Target, an SRPBCC domain-containing protein: MKELFKTDNHLEPILIVDYEINANCNSVYHAWTELEVFKKWFCPTGFSIVQAEMDLKVGGYFRIHMKSPEGEIYPTKGEYILLDKPNRLVYRDSWDDNRENNEPIITEIIFESLGNKTLMKVYSSFATEKQKENVLSLGITDGWKMFFENLNRVFKEQV

Starting binder, a nanobody (VHH) of 124 residues: QVQLVESVGGLVQPGDSLRLSCAASGPYVDTYGFAWFRQVPGKEREFVSHIGYGGSTYYADSVEGRFTISRDSAKRTVYLQMNTLAPEDTAAYYCAAAPVLPWLRPGEEAYVSWGQGTLVTVSS

Here is the predicted structure of the unmutated complex.
């Protein structure tokens, strides 16, 4: 059993968010990798999903295009780099369009068992310190917290 | 739509303090992040400060230590406390709102709603 380190949130250029989910690791990993479950939580409160796809293999992509209440479209995609069920998931996070300044963020999730619960450790790796500062200024950590509150709600509602 | 209304700004002396407020309304407003930007005429808007859904804050280097952003979720109001004001702080100040996303792109394009702006003048 690996010991869990709480790493410094100032590791450059890396950001770490820890969050406890009220489900076992297999269930939490499934919620990231089964499209119909993923769609229930991988969206901000009040947004709708206008396009969703998932090709679950290394080199495959997920695509989640979201629409804000104001009507703005957020076309996100993730390219799967590593699928190590139920322990670890890595993907390259970017916009699913031809915009400039589309530097990807490498998102790594480690799922550590706490028995019937899971400690998710989410590592976001940035190309530059400036990219990290920019997403921090836009509330990346609060965004993850909102998504993970939604994820916990999915498991609560499945009782 | 989120709608934003800034308080009246002011004319102050160097070293003075001033507090701006921004009233926010609309569906899901409690889940949004908010920012202050400022603009000197003829220049591009510049980021001042951001406060997130969970209360996290971020400041431009030029104002860190002097300015404080805060929010009162019950009143749906965002504040910018500006201390130790200097003539270079003279600008139109804008309140802005953005959805909270873990990968939101940087810059003004992230913000989907903007206030009308309020002028702060610090005597030279």
């Amino acid at each position: 059993m690996k010991e869990l380190f709480k790493t410094d949130n100032h590791l450059e250029p890396i950001l770490i968010v820890d969050y406890e989910i009220n489900a076992n690791c297999n269930s939490v990993y499934h919620a990231w990798t089964e499209l119909e479950v993923f769609k229930k939580w991988f969206c901000p409160t009040g947004f709708s999903i206008v396009q969703a796809e998932m090709d679950l293999k290394v080199g495959g992509y997920f695509r989640i295009h979201m629409k804000s209440p104001e009507g703005e479209i957020y076309p996100t995609k993730g390219e799967y780099i590593l699928l190590d069920k139920p322990n670890r998931l890595v993907y390259r996070d970017s916009w699913d369009d031809n915009r400039e300044n589309n530097e990807p963020i490498i998102t790594e999730i480690i799922f550590e068992s706490l028995g019937n619960k899971t400690l998710m450790k989410v590592y976001s790796s940035f190309a530059t310190e400036k990219q990290k500062e920019n997403v921090l200024s836009l509330g990346i950590t609060d965004g993850w917290k909102m998504f993970f509150e939604n994820l916990n709600r999915v498991f609560k509602e499945q009782v | 739509q989120v709608q934003l209304v800034e308080s009246v700004g002011g004319l102050v002396q160097p070293g003075d303090s001033l507090r701006l407020s921004c009233a926010a309304s609309g569906p899901y407003v409690d889940t949004y992040g908010f920012a202050w930007f400022r603009q000197v005429p003829g220049k591009e808007r510049e980021f001042v400060s951001h406060i997130g859904y969970g209360g996290s804050t971020y400041y431009a280097d030029s104002v860190e230590g002097r300015f404080t952003i805060s929010r009162d979720s019950a009143k749906r109001t965002v504040y910018l406390q500006m201390n130790t004001l200097a003539p270079e702080d003279t600008a139109a100040y804008y309140c802005a709102a953005a959805p909270v996303l873990p990968w939101l792109r940087p810059g003004e394009e992230a913000y989907v709603s903007w206030g009308q702006g309020t002028l702060v003048t610090v005597s030279s």

The site combined helix, strand and loop residues of the target. The nanobody's CDR3 lay against a largely aromatic patch formed by target Phe47, Met66, Tyr74, Trp95, Trp144 and Phe147, with Asp93 among them. CDR2 met the mostly helical stretch bearing target Ser137, Leu138 and Asp142, while CDR1 reached the loops around target Thr45 and Glu70.

All structures were computed, and every verdict on binding came from a predicted interface, not a measurement. Residues are numbered sequentially along each chain, without an antibody scheme. Each design made one substitution in the baseline, the best binder up to that point.

The first design carried Tyr58→Ile in CDR2, where the tyrosine had rested against target Glu133 and Ser137. The substitution was computed to be neutral. Isoleucine kept only the contact with Ser137, and a few contacts shifted elsewhere. The aromatic ring seemed to contribute little, and the starting sequence remained the baseline.

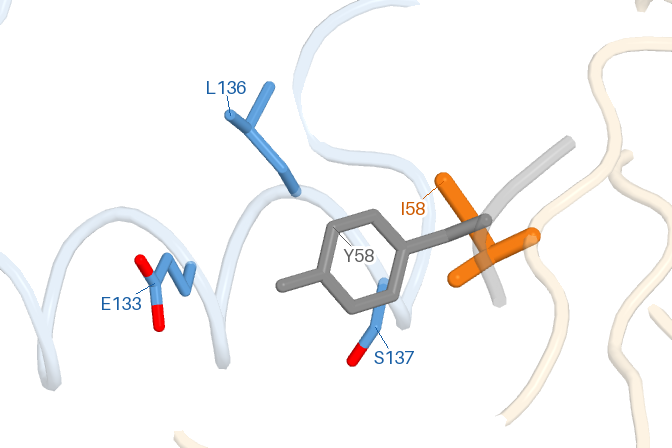
Tyr58→Ile, with the old side chain in gray, the new one in orange, and target Glu133, Leu136 and Ser137 in blue. Only one of the repeated predictions is pictured each time, with dashes for its possible hydrogen bonds; the text follows the consensus of the predictions, so the two can differ.

Gly55→Arg put a long, positive side chain on a CDR2 position that had only grazed target Asp142. In silico, the design ran level with the baseline and was set aside. Arginine also did no more than graze Asp142, so the nearby opposite charge yielded no salt bridge.

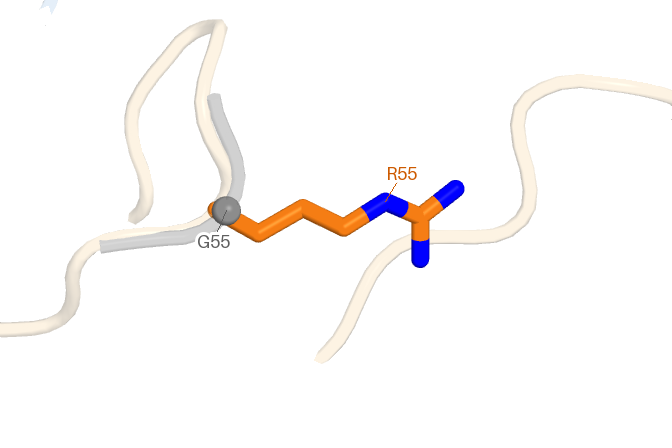
Gly55→Arg in the binder, with no target residue near enough to be drawn.

In CDR3, Ala110→Trp enlarged a residue that had leaned on target Leu138. The prediction hardly moved, and alanine stayed. Tryptophan reached target Tyr74 and Trp95 but left Leu138, so it may have traded one useful hydrophobic contact for others of similar worth.

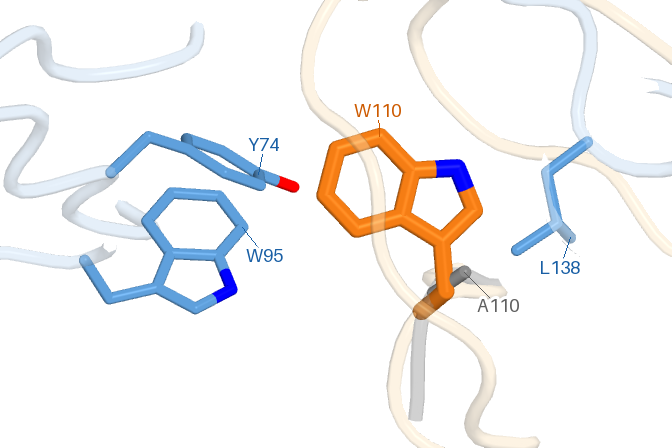
Ala110→Trp beside target Tyr74, Trp95 and Leu138.

Trp103→Lys replaced a CDR3 ring surrounded by target Phe42, Met66, Thr76, Asp93, Trp95 and Phe147. This design outperformed the baseline in silico and took its place. Lysine lay along target Asp93, Ser94 and Trp95, forming a salt bridge with Asp93 and a hydrogen bond to the Ser94 backbone. Binder Leu101 took over the contact with target Met66. The likely reason was that an acid in such hydrophobic surroundings benefits from a charged partner. Lysine could supply one at its tip while its aliphatic stem still lay against Trp95.

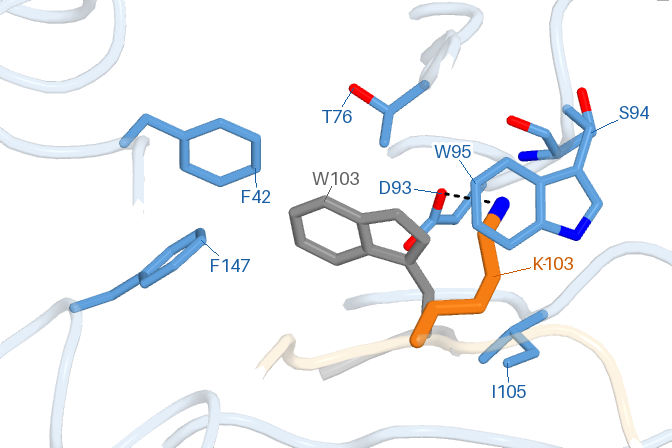
Trp103→Lys among target Phe42, Thr76, Asp93, Ser94, Trp95, Ile105 and Phe147.

With Lys103 in place, Tyr32→Gln altered a CDR1 residue that had both lain against target Glu70 and hydrogen-bonded to it. It was computed to be unfavorable and was dropped. Glutamine found no lasting partner, and binder Val112 also lost touch with Glu70. Although glutamine can donate hydrogen bonds, it probably lacked the ring's reach and rigid surface.

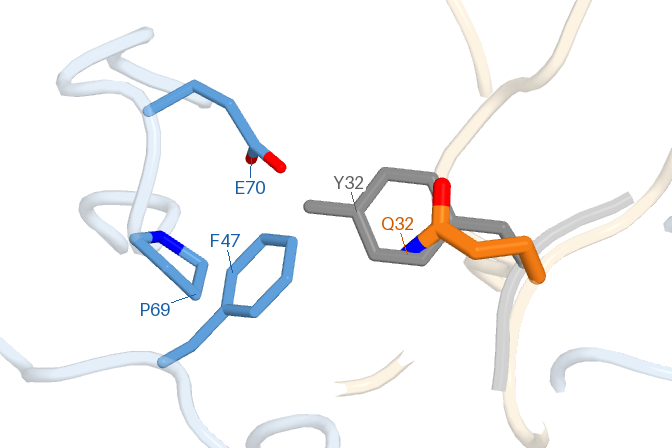
Tyr32→Gln near target Phe47, Pro69 and Glu70.

Val100→Ile added a carbon to a CDR3 side chain in contact with target Asp142 and Met146. The design underperformed in silico, so valine was retained. Isoleucine kept both neighbors and also touched target Gly143. The contacts did not explain the loss, though extra branched bulk may have fitted awkwardly against the helix.

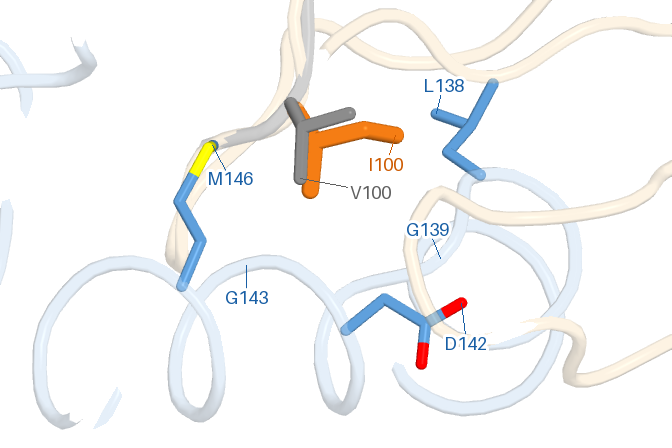
Val100→Ile with target Leu138, Gly139, Asp142, Gly143 and Met146.

Next came Arg105→Pro in CDR3, where the arginine had sat close to target Arg99. The substitution was computed to be favorable, and Pro105 joined Lys103 in the baseline. Proline settled against target Tyr74 and Trp95, while binder Lys103 moved its hydrogen bond from the backbone of target Ser94 to that of Asp93. Relief of charge repulsion, new packing against aromatic rings and a stiffer loop could each have helped, but this design could not separate them.

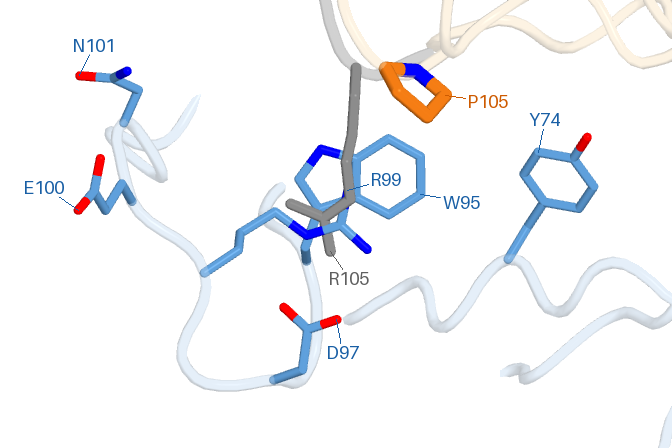
Arg105→Pro with target Tyr74, Trp95, Arg99 and neighboring residues.

Ser56→Thr added a methyl group to a CDR2 residue that had hydrogen-bonded to target Asp142. No appreciable change was computed, and serine stayed. Threonine gave up the bond and merely brushed Asp142, which suggested that this particular bond was dispensable.

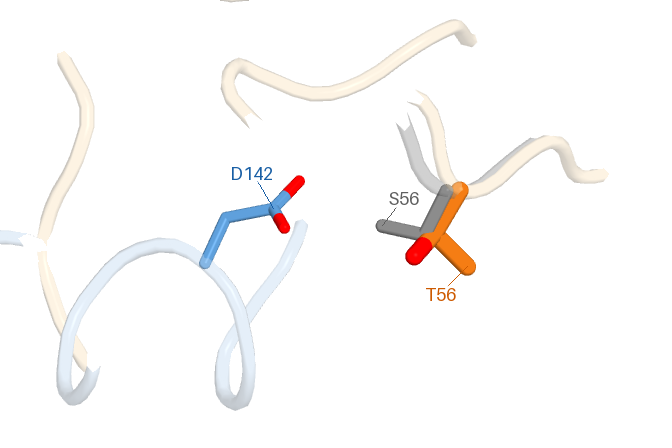
Ser56→Thr next to target Asp142.

Tyr32→Phe removed the hydroxyl from the CDR1 ring that touched and hydrogen-bonded to target Glu70. The design matched the baseline in silico and was not adopted. Phenylalanine lost the hydrogen bond but still lay against Glu70. Read alongside the glutamine result, this implied that the ring mattered more than the hydroxyl.

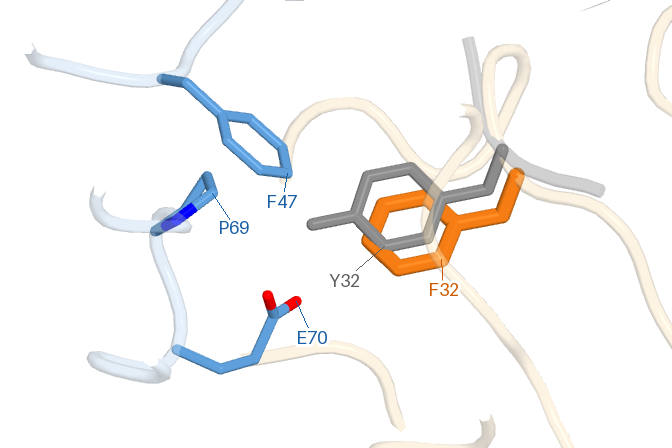
Tyr32→Phe beside target Phe47, Pro69 and Glu70.

Tyr58→Asp changed a CDR2 tyrosine that, in this baseline, touched target Leu136 and Ser137 and hydrogen-bonded to the Leu136 backbone. The computed effect was neutral, leaving the baseline as it was. Aspartate made only glancing contact with Ser137. Since both a hydrophobic and an acidic replacement had been tolerated, position 58 appeared to carry little of the interface.

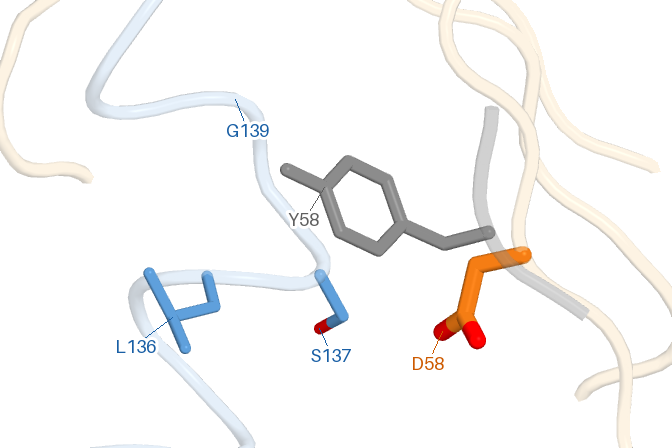
Tyr58→Asp near target Leu136, Ser137 and Gly139.

Tyr32→Arg exchanged the ring and its hydrogen bond to target Glu70 for a flexible, positive side chain. In silico, this design underperformed by a wide margin and was discarded. Arginine formed no salt bridge with Glu70, nor any other stable contact with the target. The losses spread: binder Gln1 left target Glu70, binder Tyr28 left target Thr45, and binder Lys103 lost its bond to the target Asp93 backbone. An aromatic ring at position 32 probably helped seat the binder as a whole, a role that a complementary charge did not fill.

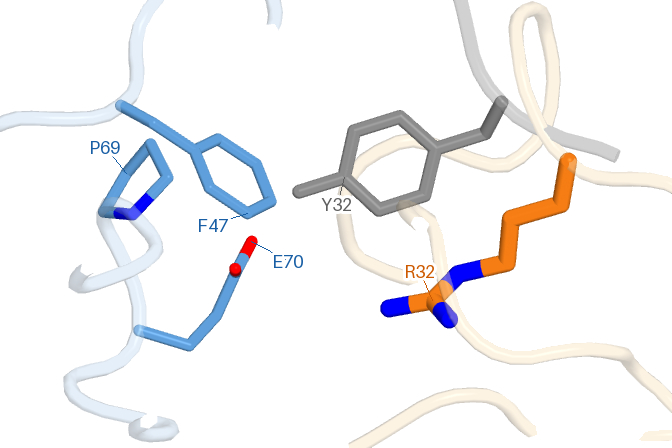
Tyr32→Arg with target Phe47, Pro69 and Glu70.

Val100→Glu introduced an acid where the CDR3 valine had touched target Asp142 and Met146. It outperformed the baseline in silico and was carried forward with Lys103 and Pro105. Glutamate kept the Met146 contact but placed its negative charge near Asp142, so its own contacts did not explain the gain. Changes in CDR2 offered a possible reason. The backbones of binder Gly55 and Ser56 gained hydrogen bonds to target Asp142, and binder His50 came against target Ser137, although binder Tyr58 lost its bond to target Leu136. Glutamate lacks the β-branch of valine and isoleucine, and may have let the helix settle better against CDR2.

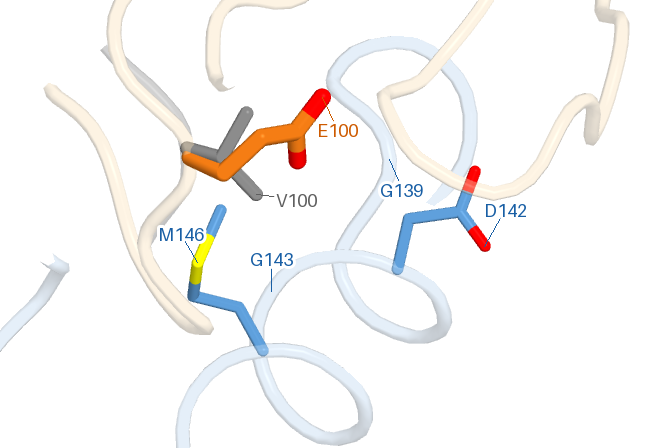
Val100→Glu beside target Gly139, Asp142, Gly143 and Met146.

Tyr28→Gly removed a CDR1 side chain that had covered target Thr45, Gly46 and Pro69. The prediction was essentially unchanged, and tyrosine was kept. Glycine made no persistent contact, while binder Glu100 gained packing against target Asp142. Unlike the ring at position 32, this one seemed to add little despite its contacts.

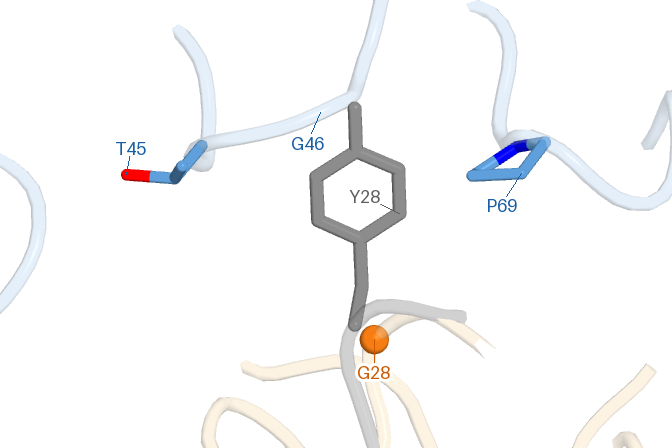
Tyr28→Gly near target Thr45, Gly46 and Pro69.

Ser56→His replaced a CDR2 serine that now bonded to target Asp142 through both backbone and side chain. This substitution was computed to be neither favorable nor unfavorable and was not retained. Histidine preserved both kinds of bond and lay against target Thr141, Asp142 and Lys145, but binder Gly55 lost its backbone bond to Asp142. The gains and the loss may have cancelled.

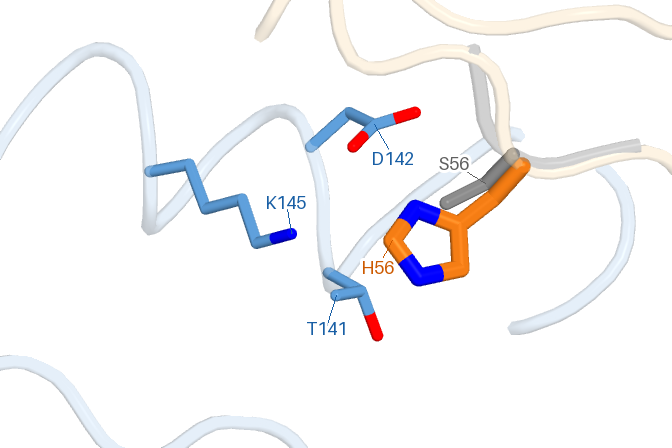
Ser56→His with target Thr141, Asp142 and Lys145.

Ala110→Asn put a polar amide where the CDR3 methyl group had met target Leu138. The design underperformed in silico, and alanine remained. Asparagine only skimmed target Tyr74 and Leu138, and binder His50 lost its contact with target Ser137. Since tryptophan had been tolerated here in an earlier baseline, polarity in a hydrophobic setting was a likelier cause than size.

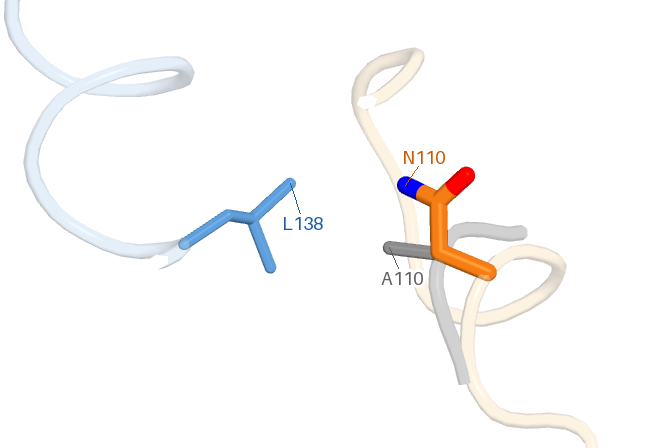
Ala110→Asn next to target Leu138.

Pro106→Tyr changed a CDR3 residue that had rested on target Asn134. It performed on a par with the baseline in silico and was left out. Tyrosine kept that contact, reached target Val135 and hydrogen-bonded to target Gln131. These additions brought no net predicted benefit, perhaps because the loop gave up proline's rigidity.

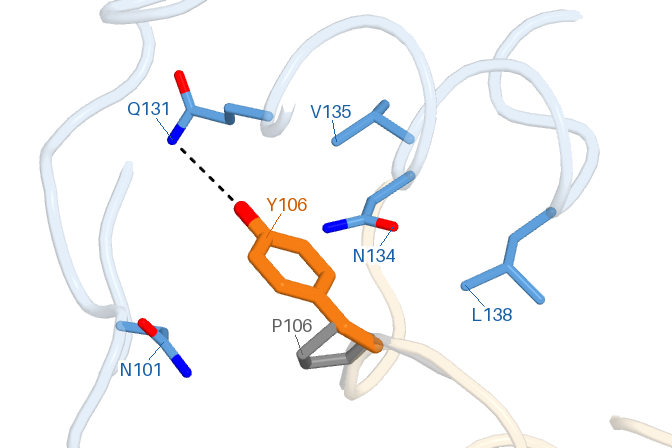
Pro106→Tyr among target Asn101, Gln131, Asn134, Val135 and Leu138.

His50→Ile placed an aliphatic side chain in CDR2, where histidine had lain against target Ser137 and Leu138. The substitution was computed to be unfavorable and was not kept. Isoleucine touched the same residues, and the backbone of binder Tyr53 gained a hydrogen bond to target Asp142, so the contacts left the decline unexplained. The flat, polar imidazole may simply have fitted this surface better.

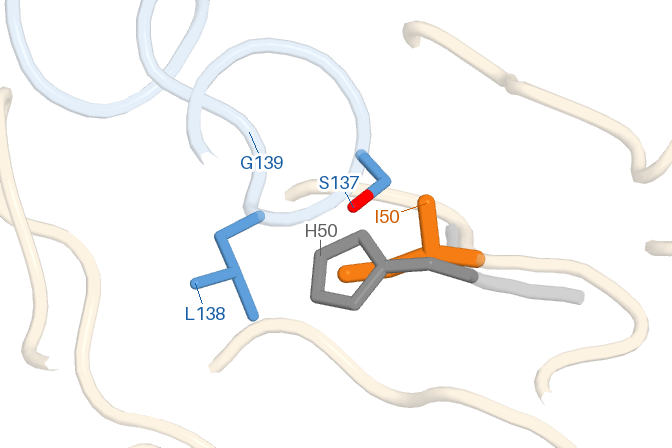
His50→Ile beside target Ser137, Leu138 and Gly139.

The best design overall combined Trp103→Lys, Arg105→Pro and Val100→Glu, all in CDR3. It far outperformed the starting nanobody in silico, although its interface was predicted with only moderate confidence.

Final binder: QVQLVESVGGLVQPGDSLRLSCAASGPYVDTYGFAWFRQVPGKEREFVSHIGYGGSTYYADSVEGRFTISRDSAKRTVYLQMNTLAPEDTAAYYCAAAPELPKLPPGEEAYVSWGQGTLVTVSS

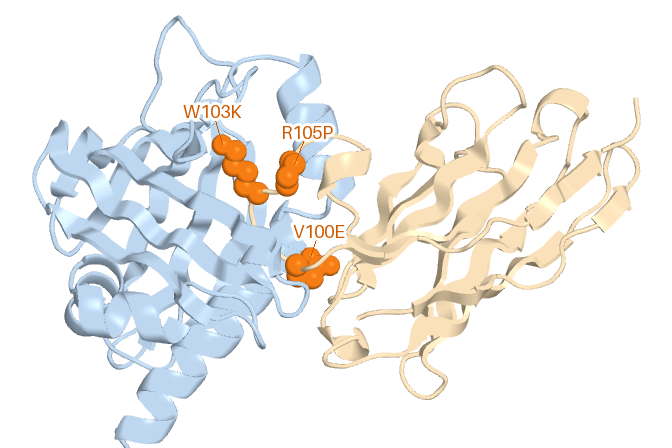
The whole final complex, with the target in pale blue, the binder in pale orange, and binder Glu100, Lys103 and Pro105 as orange spheres.

Taken together, the predictions favored a binder whose CDR3 covered the target's aromatic patch while giving target Asp93 a partner. That meant lysine over tryptophan at binder position 103. At 105, it meant proline against target Tyr74 and Trp95 in place of a positive charge near target Arg99. Position 100 did best with glutamate and worst with isoleucine, for reasons that remained uncertain. Binder Pro99, Leu101, Pro102 and Leu104 supplied much of the remaining hydrophobic packing, but were never varied.

Around that core, the predictions favored an aromatic ring at binder position 32 against target Glu70, histidine at 50, and a nonpolar residue at 110. The best design also had CDR2 backbone hydrogen bonds to target Asp142. Binder positions 28, 55, 56, 58 and 106 accepted the replacements tried without benefit, even when contacts were added. The choices to avoid were glutamine and especially arginine at 32, isoleucine at 50 or 100, and asparagine at 110.